# Reshaping a minibinder for a DUF5082 protein

The target was a DUF5082 domain-containing protein from Bacillales.

Target sequence: MKIVDELYHNLFLQIPSETLIEMLERIKQQKEQEIEHIKQKINKYQQKKSAEEALYQSMSPLRKFFTGRPASHHQAVEYIVHVKERLKLIEKIKQRITELDHILTTLRTNLSENEIVLSNAVIDELKQLREMEELQE

Starting binder: SGDVAELIAILEDFLENYKPTVSTLKSLMKEMLEKFPGASKEHRAKLKELLAEDDPDIADIAVAIFDFMYSVGVPPDWGISFIERLMQ

All structures and changes in binding described here were predicted by computer, not measured at the bench.

## Trial 1: Ile8→Lys and Met87→Tyr

In the binder, Ile8 on helix 1 had no steady target contact, while Met87 on helix 5 rested against the target's Val81 and Glu85. The variant outperformed the start in silico, and both swaps were kept. Tyr87 had the same partners, Lys8 stayed uninvolved, and binder Ala62 loosened from Val81. The ring may have covered this patch better, though neither swap was tested alone.

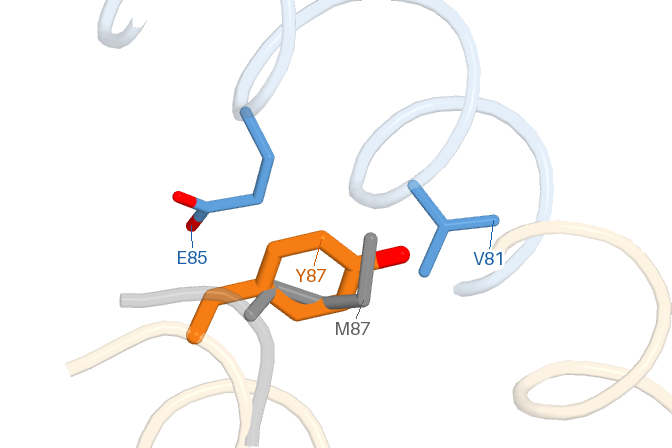
Met87→Tyr, with the old side chain gray, the new one orange, and target Val81 and Glu85 blue. Each close-up shows one of several predicted models, with close polar atoms joined by dashes; the discussion ignores those that don't recur across predictions.

## Trial 2: Ala59→Leu and Tyr87→Trp

Ala59, on binder helix 4, nestled against target Val81 and His82; Tyr87 covered target Val81 and Glu85. Enlarging both badly underperformed the best design so far in silico. No reliable binding pose emerged, perhaps because one or both sites lacked room.

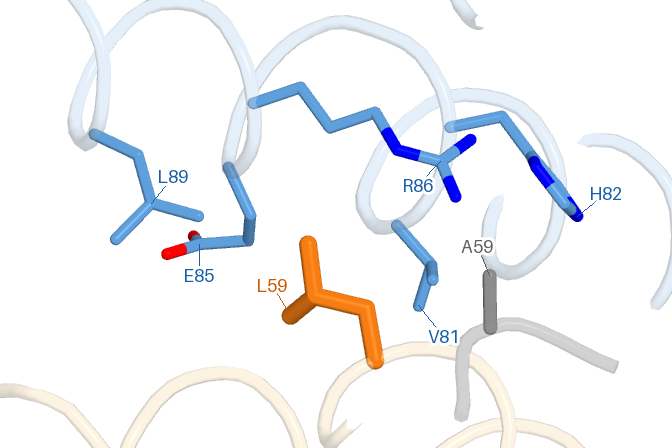
Ala59→Leu among target Val81, His82, Glu85 and Arg86.

## Trial 3: Ala62→Leu and Phe66→Tyr

Along helix 4, Ala62 only grazed target Val81, and Phe66 lay against target His73 and Val77. This pair outperformed by a wide margin in silico, becoming the best design so far. Leu62 settled against Val81, and Tyr66 kept the ring's contacts while hydrogen bonding to His73, although binder Ile83 lost touch with Val77. Longer hydrophobic reach and the added hydroxyl plausibly both helped.

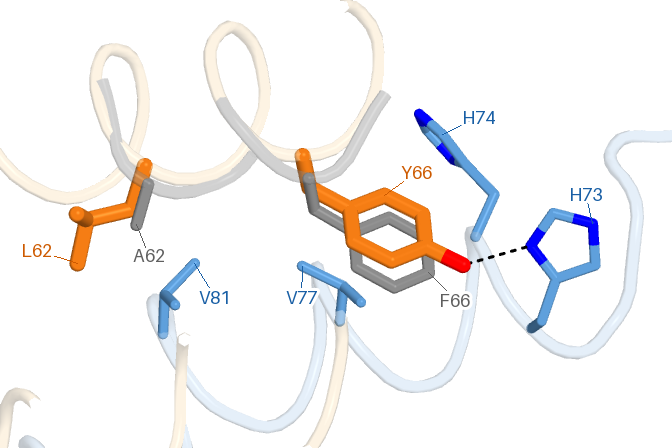
Phe66→Tyr and Ala62→Leu with target His73, His74, Val77 and Val81.

## Trial 4: Leu62→Asp and Asp67→Asn

Leu62 leaned on target Val81, and Asp67, also on helix 4, hydrogen bonded to target His74. The variant underperformed in silico and was dropped. Both contacts survived, and binder Tyr70 additionally reached His74. Placing a charge against nonpolar Val81 may have been costly, as may removing one beside His74.

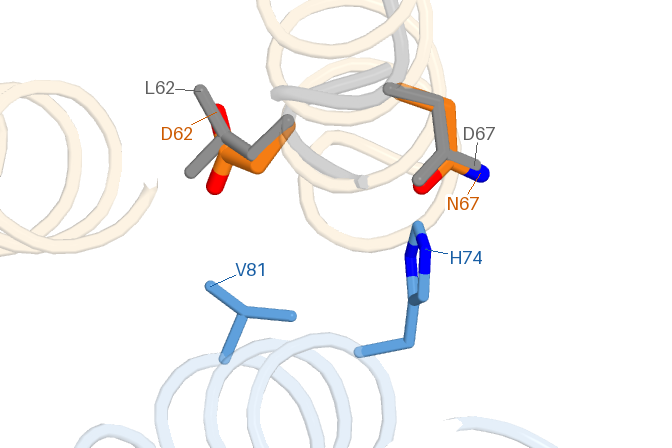
Leu62→Asp and Asp67→Asn with target His74 and Val81.

## Trial 5: Ala59→Thr and Tyr66→Gln

Ala59 touched target Val81 and His82, while Tyr66 engaged target His73 and Val77. In silico, these swaps underperformed heavily, leaving the binder's placement uncertain. Threonine's branch may have crowded its site, and glutamine, though able to hydrogen bond, offered no ring for packing.

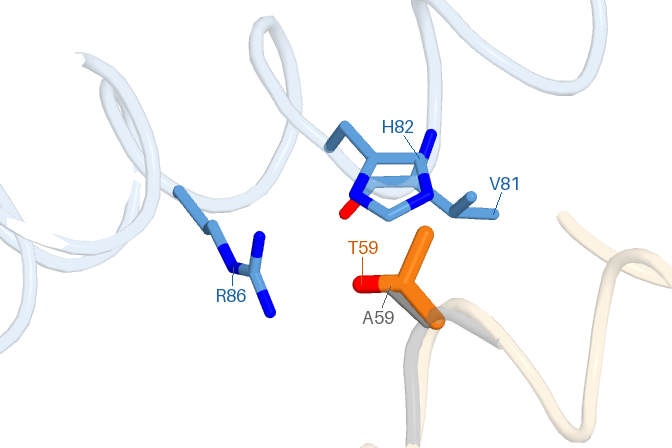
Ala59→Thr, laid onto the earlier design's pose, with target Val81, His82 and Arg86.

## Trial 6: Ala59→Val and Tyr70→Phe

Ala59 sat against target Val81 and His82; Tyr70, farther along helix 4, met target His73. The pair greatly underperformed in silico, yielding no trustworthy complex. Valine is nonpolar, so size seemed a likelier problem than polarity at position 59, though losing Tyr70's hydroxyl could also have mattered.

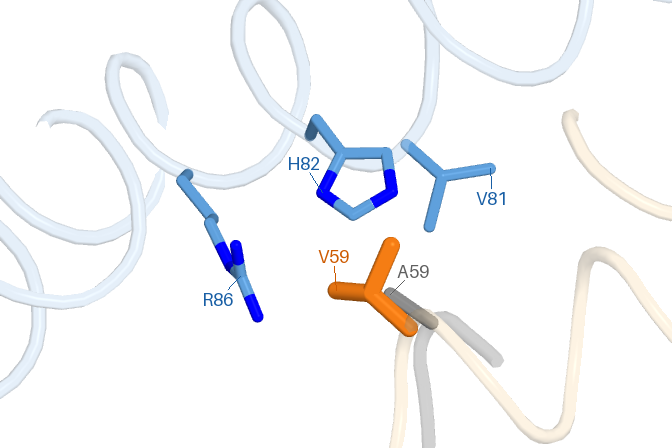
Ala59→Val beside target Val81, His82 and Arg86.

## Trial 7: Tyr66→Phe and Tyr87→Gln

Tyr66 hydrogen bonded to target His73, and Tyr87 spanned target Val81 and Glu85. Replacing both underperformed sharply in silico. Phe66 kept its packing without the hydrogen bond, and Gln87 touched only Glu85. A regained hydrogen bond from binder Asp60 to target His82 apparently could not compensate.

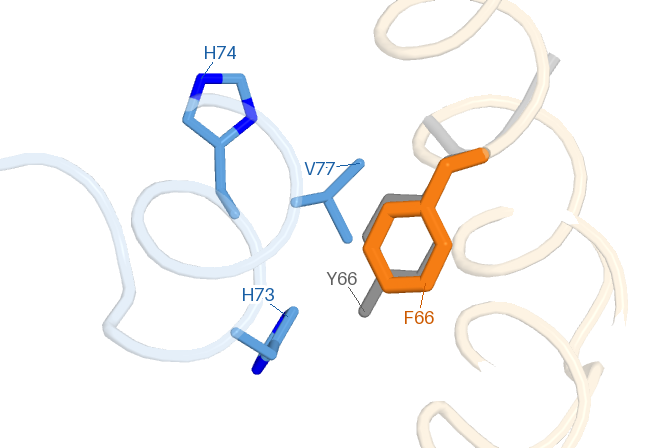
Tyr66→Phe with target His73, His74 and Val77.

## Trial 8: Tyr66→Phe and Tyr87→Met

The same tyrosines, facing target His73 and Val81 respectively, reverted to their starting residues. This underperformed in silico, though less than trial 7. The bond to His73 again vanished and Asp60's returned, but Met87 held both Val81 and Glu85, and binder Val63 reached target Val77. Only position 87 distinguished the two variants, suggesting that nonpolar cover over Val81 mattered.

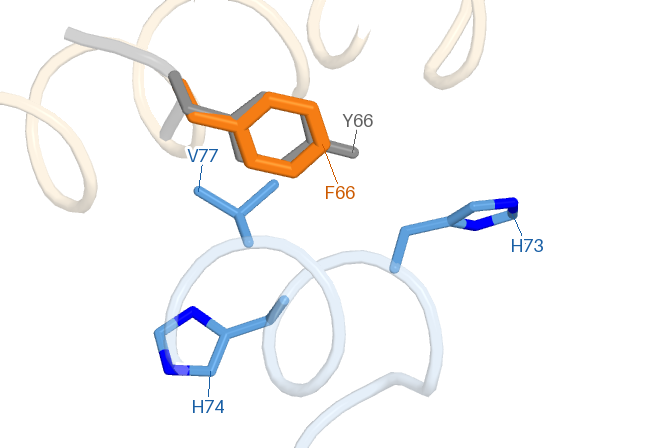
Tyr66→Phe beside target His73, His74 and Val77.

## Trial 9: Ala59→Leu and Ile80→Val

Ala59 adjoined target Val81 and His82, and the binder's Ile80, on helix 5, touched target His73. The result underperformed severely in silico, with no dependable pose. Leu59 had now fared poorly alongside different swaps, consistent with crowding, although shortening residue 80 may have contributed.

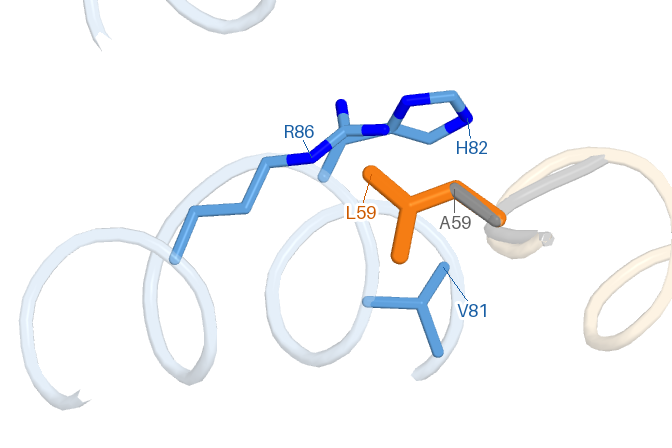
Ala59→Leu, overlaid on the earlier design's pose, with target Val81, His82 and Arg86.

## Trial 10: Asp60→Lys and Tyr66→Ile

On helix 4, Asp60 just brushed target His82, while Tyr66 lay across target His73 and Val77. In silico the variant underperformed by a large margin, and its position on the target was unresolved. Isoleucine lacked both ring and hydroxyl, and lysine may have been repelled by target Arg86.

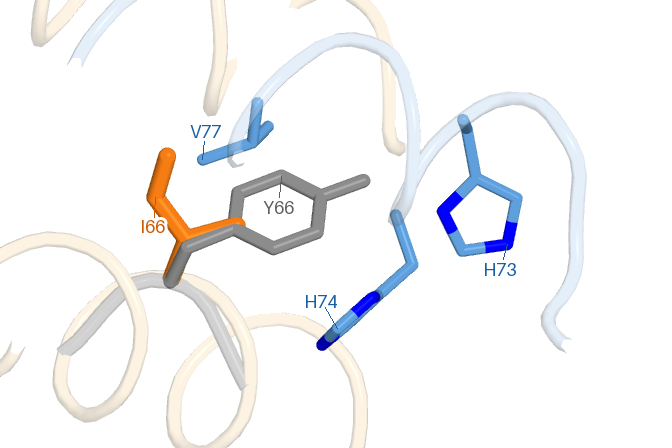
Tyr66→Ile, placed on the earlier design's pose, with target His73, His74 and Val77.

## Trial 11: Val63→Ile and Ile80→Phe

Val63, on helix 4, contacted target Glu78, and binder Ile80 met target His73. The bulkier pair underperformed in silico. Ile63 added target Val81, Phe80 traded His73 for the target's Ala76, Val77 and Ile80, and binder Tyr66 gained target His74. These broader contacts did not readily explain the result, though leaving His73 may have hurt.

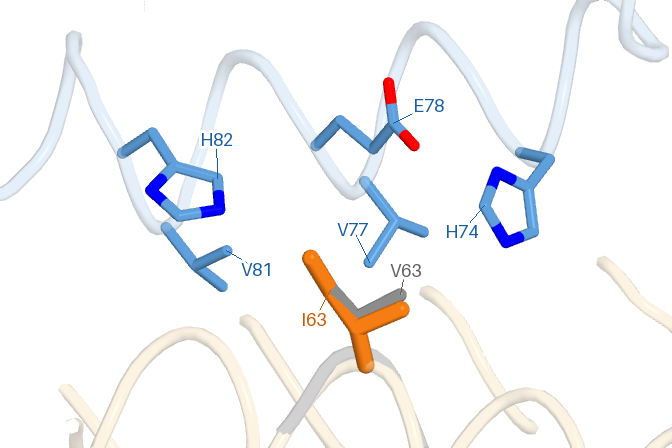
Val63→Ile among target Val77, Glu78 and Val81.

## Trial 12: Val63→Ser and Tyr70→His

Val63 rested on target Glu78, and Tyr70 on target His73. Together, the swaps underperformed drastically in silico, and no convincing arrangement was found. Smaller, polar side chains probably stripped useful packing surface from helix 4.

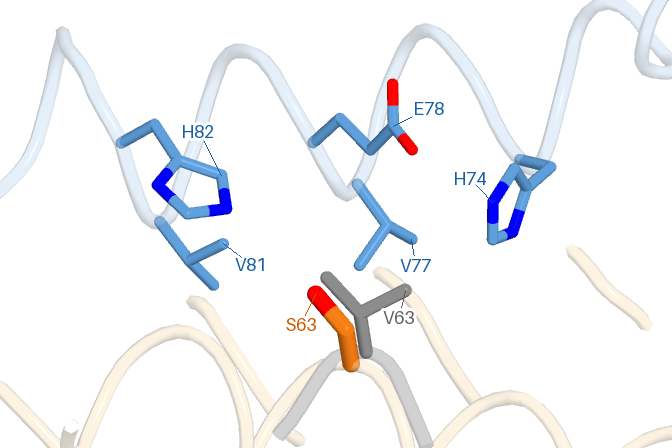
Val63→Ser among target Val77, Glu78 and Val81.

## Trial 13: Asp57→Asn and Pro76→Ser

Asp57, in a binder loop, formed a salt bridge with target Arg86; Pro76, on helix 5, touched target His73. The variant strongly underperformed in silico. Neutral Asn57 scarcely reached Arg86, while Ser76 still met His73 and binder Glu84 regained a salt bridge to target Lys84. Losing the Arg86 pairing was a likely cause, though proline's rigidity may also have counted.

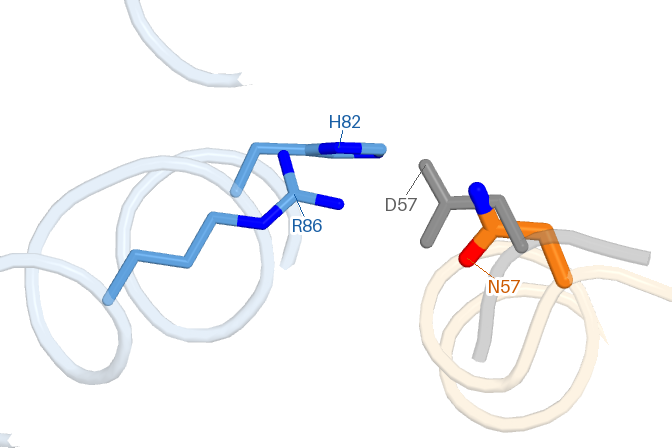
Asp57→Asn with target His82 and Arg86.

## Trial 14: Ile80→Val and Tyr87→Met

Binder Ile80 abutted target His73, and Tyr87 covered target Val81 and Glu85. Trimming both underperformed steeply in silico. Val80 made only glancing contacts and Met87 kept just Glu85, although binder Ile83 recovered target Val77. Methionine had reached Val81 in trial 8, so the combination may have loosened helix 5's fit.

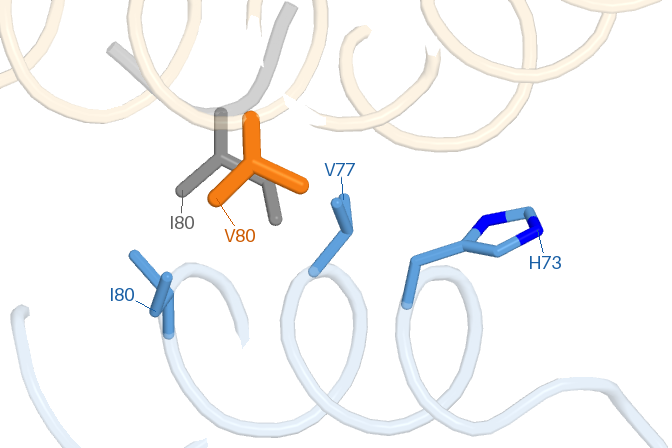
Binder Ile80→Val with the target's His73, Val77 and Ile80.

## Trial 15: Asp57→Met and Pro76→Lys

Asp57 paired with target Arg86, and Pro76 lay against target His73. In silico, this variant underperformed badly and gave no credible pose. Methionine could not form the salt bridge, and a long, charged lysine may have fitted poorly beside His73.

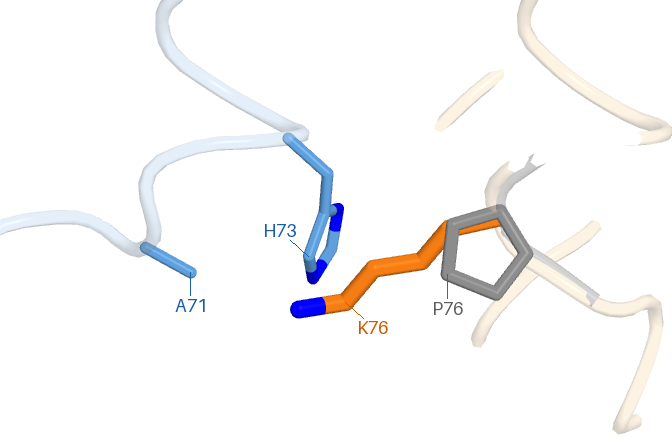
Pro76→Lys, laid onto the earlier design's pose, with target Ala71 and His73.

## Trial 16: Asp57→Glu and Glu84→Lys

Asp57 bridged to target Arg86, while Glu84, on helix 5, leaned on the target's Ile80. The swaps underperformed in silico. Glu57 kept its salt bridge and added another to target Lys41, and Lys84 retained the packing, so the contacts left the loss unexplained. Repulsion between the new lysine and the target's own Lys84 was one possibility.

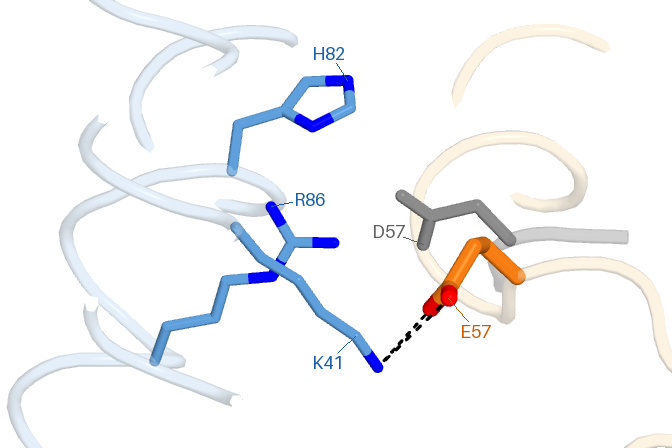
Asp57→Glu with target Lys41, His82 and Arg86.

## Trial 17: Tyr66→Arg and Tyr70→Phe

Both binder tyrosines touched target His73, with Tyr66 also covering target Val77. Their replacements greatly underperformed in silico, without a well-defined binding mode. Flexible, charged arginine was probably a poor substitute for a ring beside Val77, but the effect of Phe70 could not be separated.

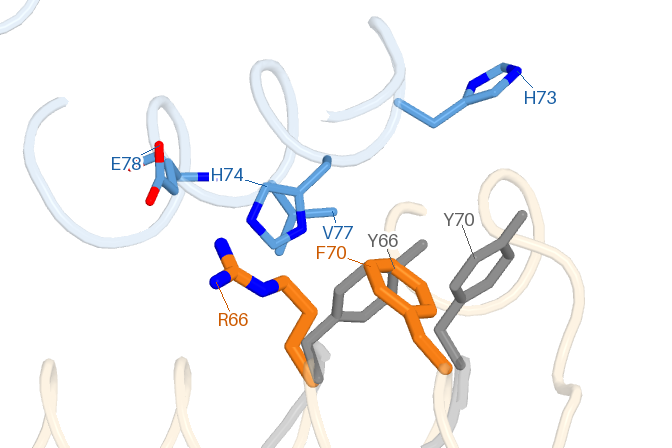
Tyr66→Arg and Tyr70→Phe with target His73, His74, Val77 and Glu78.

## What this target wants from a binder

The overall best design came from trial 3 and carried Ile8→Lys, Ala62→Leu, Phe66→Tyr and Met87→Tyr. It far outperformed the start in silico, with a confidently predicted interface.

Final binder: SGDVAELKAILEDFLENYKPTVSTLKSLMKEMLEKFPGASKEHRAKLKELLAEDDPDIADILVAIYDFMYSVGVPPDWGISFIERLYQ

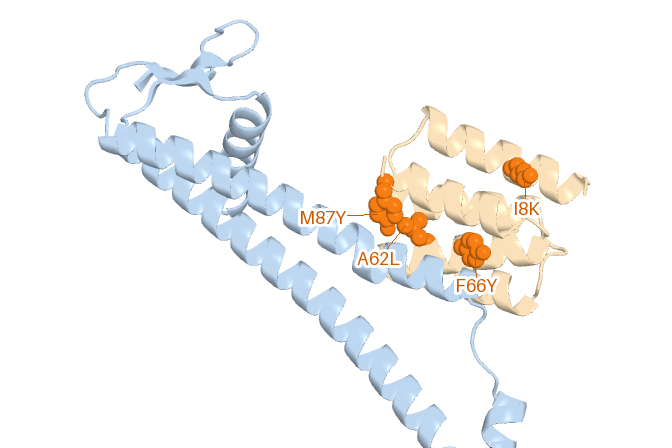
The final complex, with the target pale blue, the binder pale orange, and side chains that differ from the start as orange spheres.

The predictions favored close packing along the target's helical surface from His73 to Arg86. Around target Val81, that meant a tiny alanine at binder position 59, a hydrophobic leucine at 62 and a tyrosine at 87. Around target His73, they favored Tyr66, supplying both a ring and a hydrogen bond, supported by binder Tyr70, Pro76 and Ile80. A compact Val63 met target Glu78, while Asp57 paired with target Arg86 and Asp67 hydrogen bonded to target His74.

The predictions disfavored designs that enlarged position 59, replaced Tyr66, neutralized Asp57, shortened binder Ile80, or put aspartate or glutamine facing target Val81. Extra contacts alone did not guarantee improvement. Because swaps came in pairs, most of these single-position preferences remain inferences.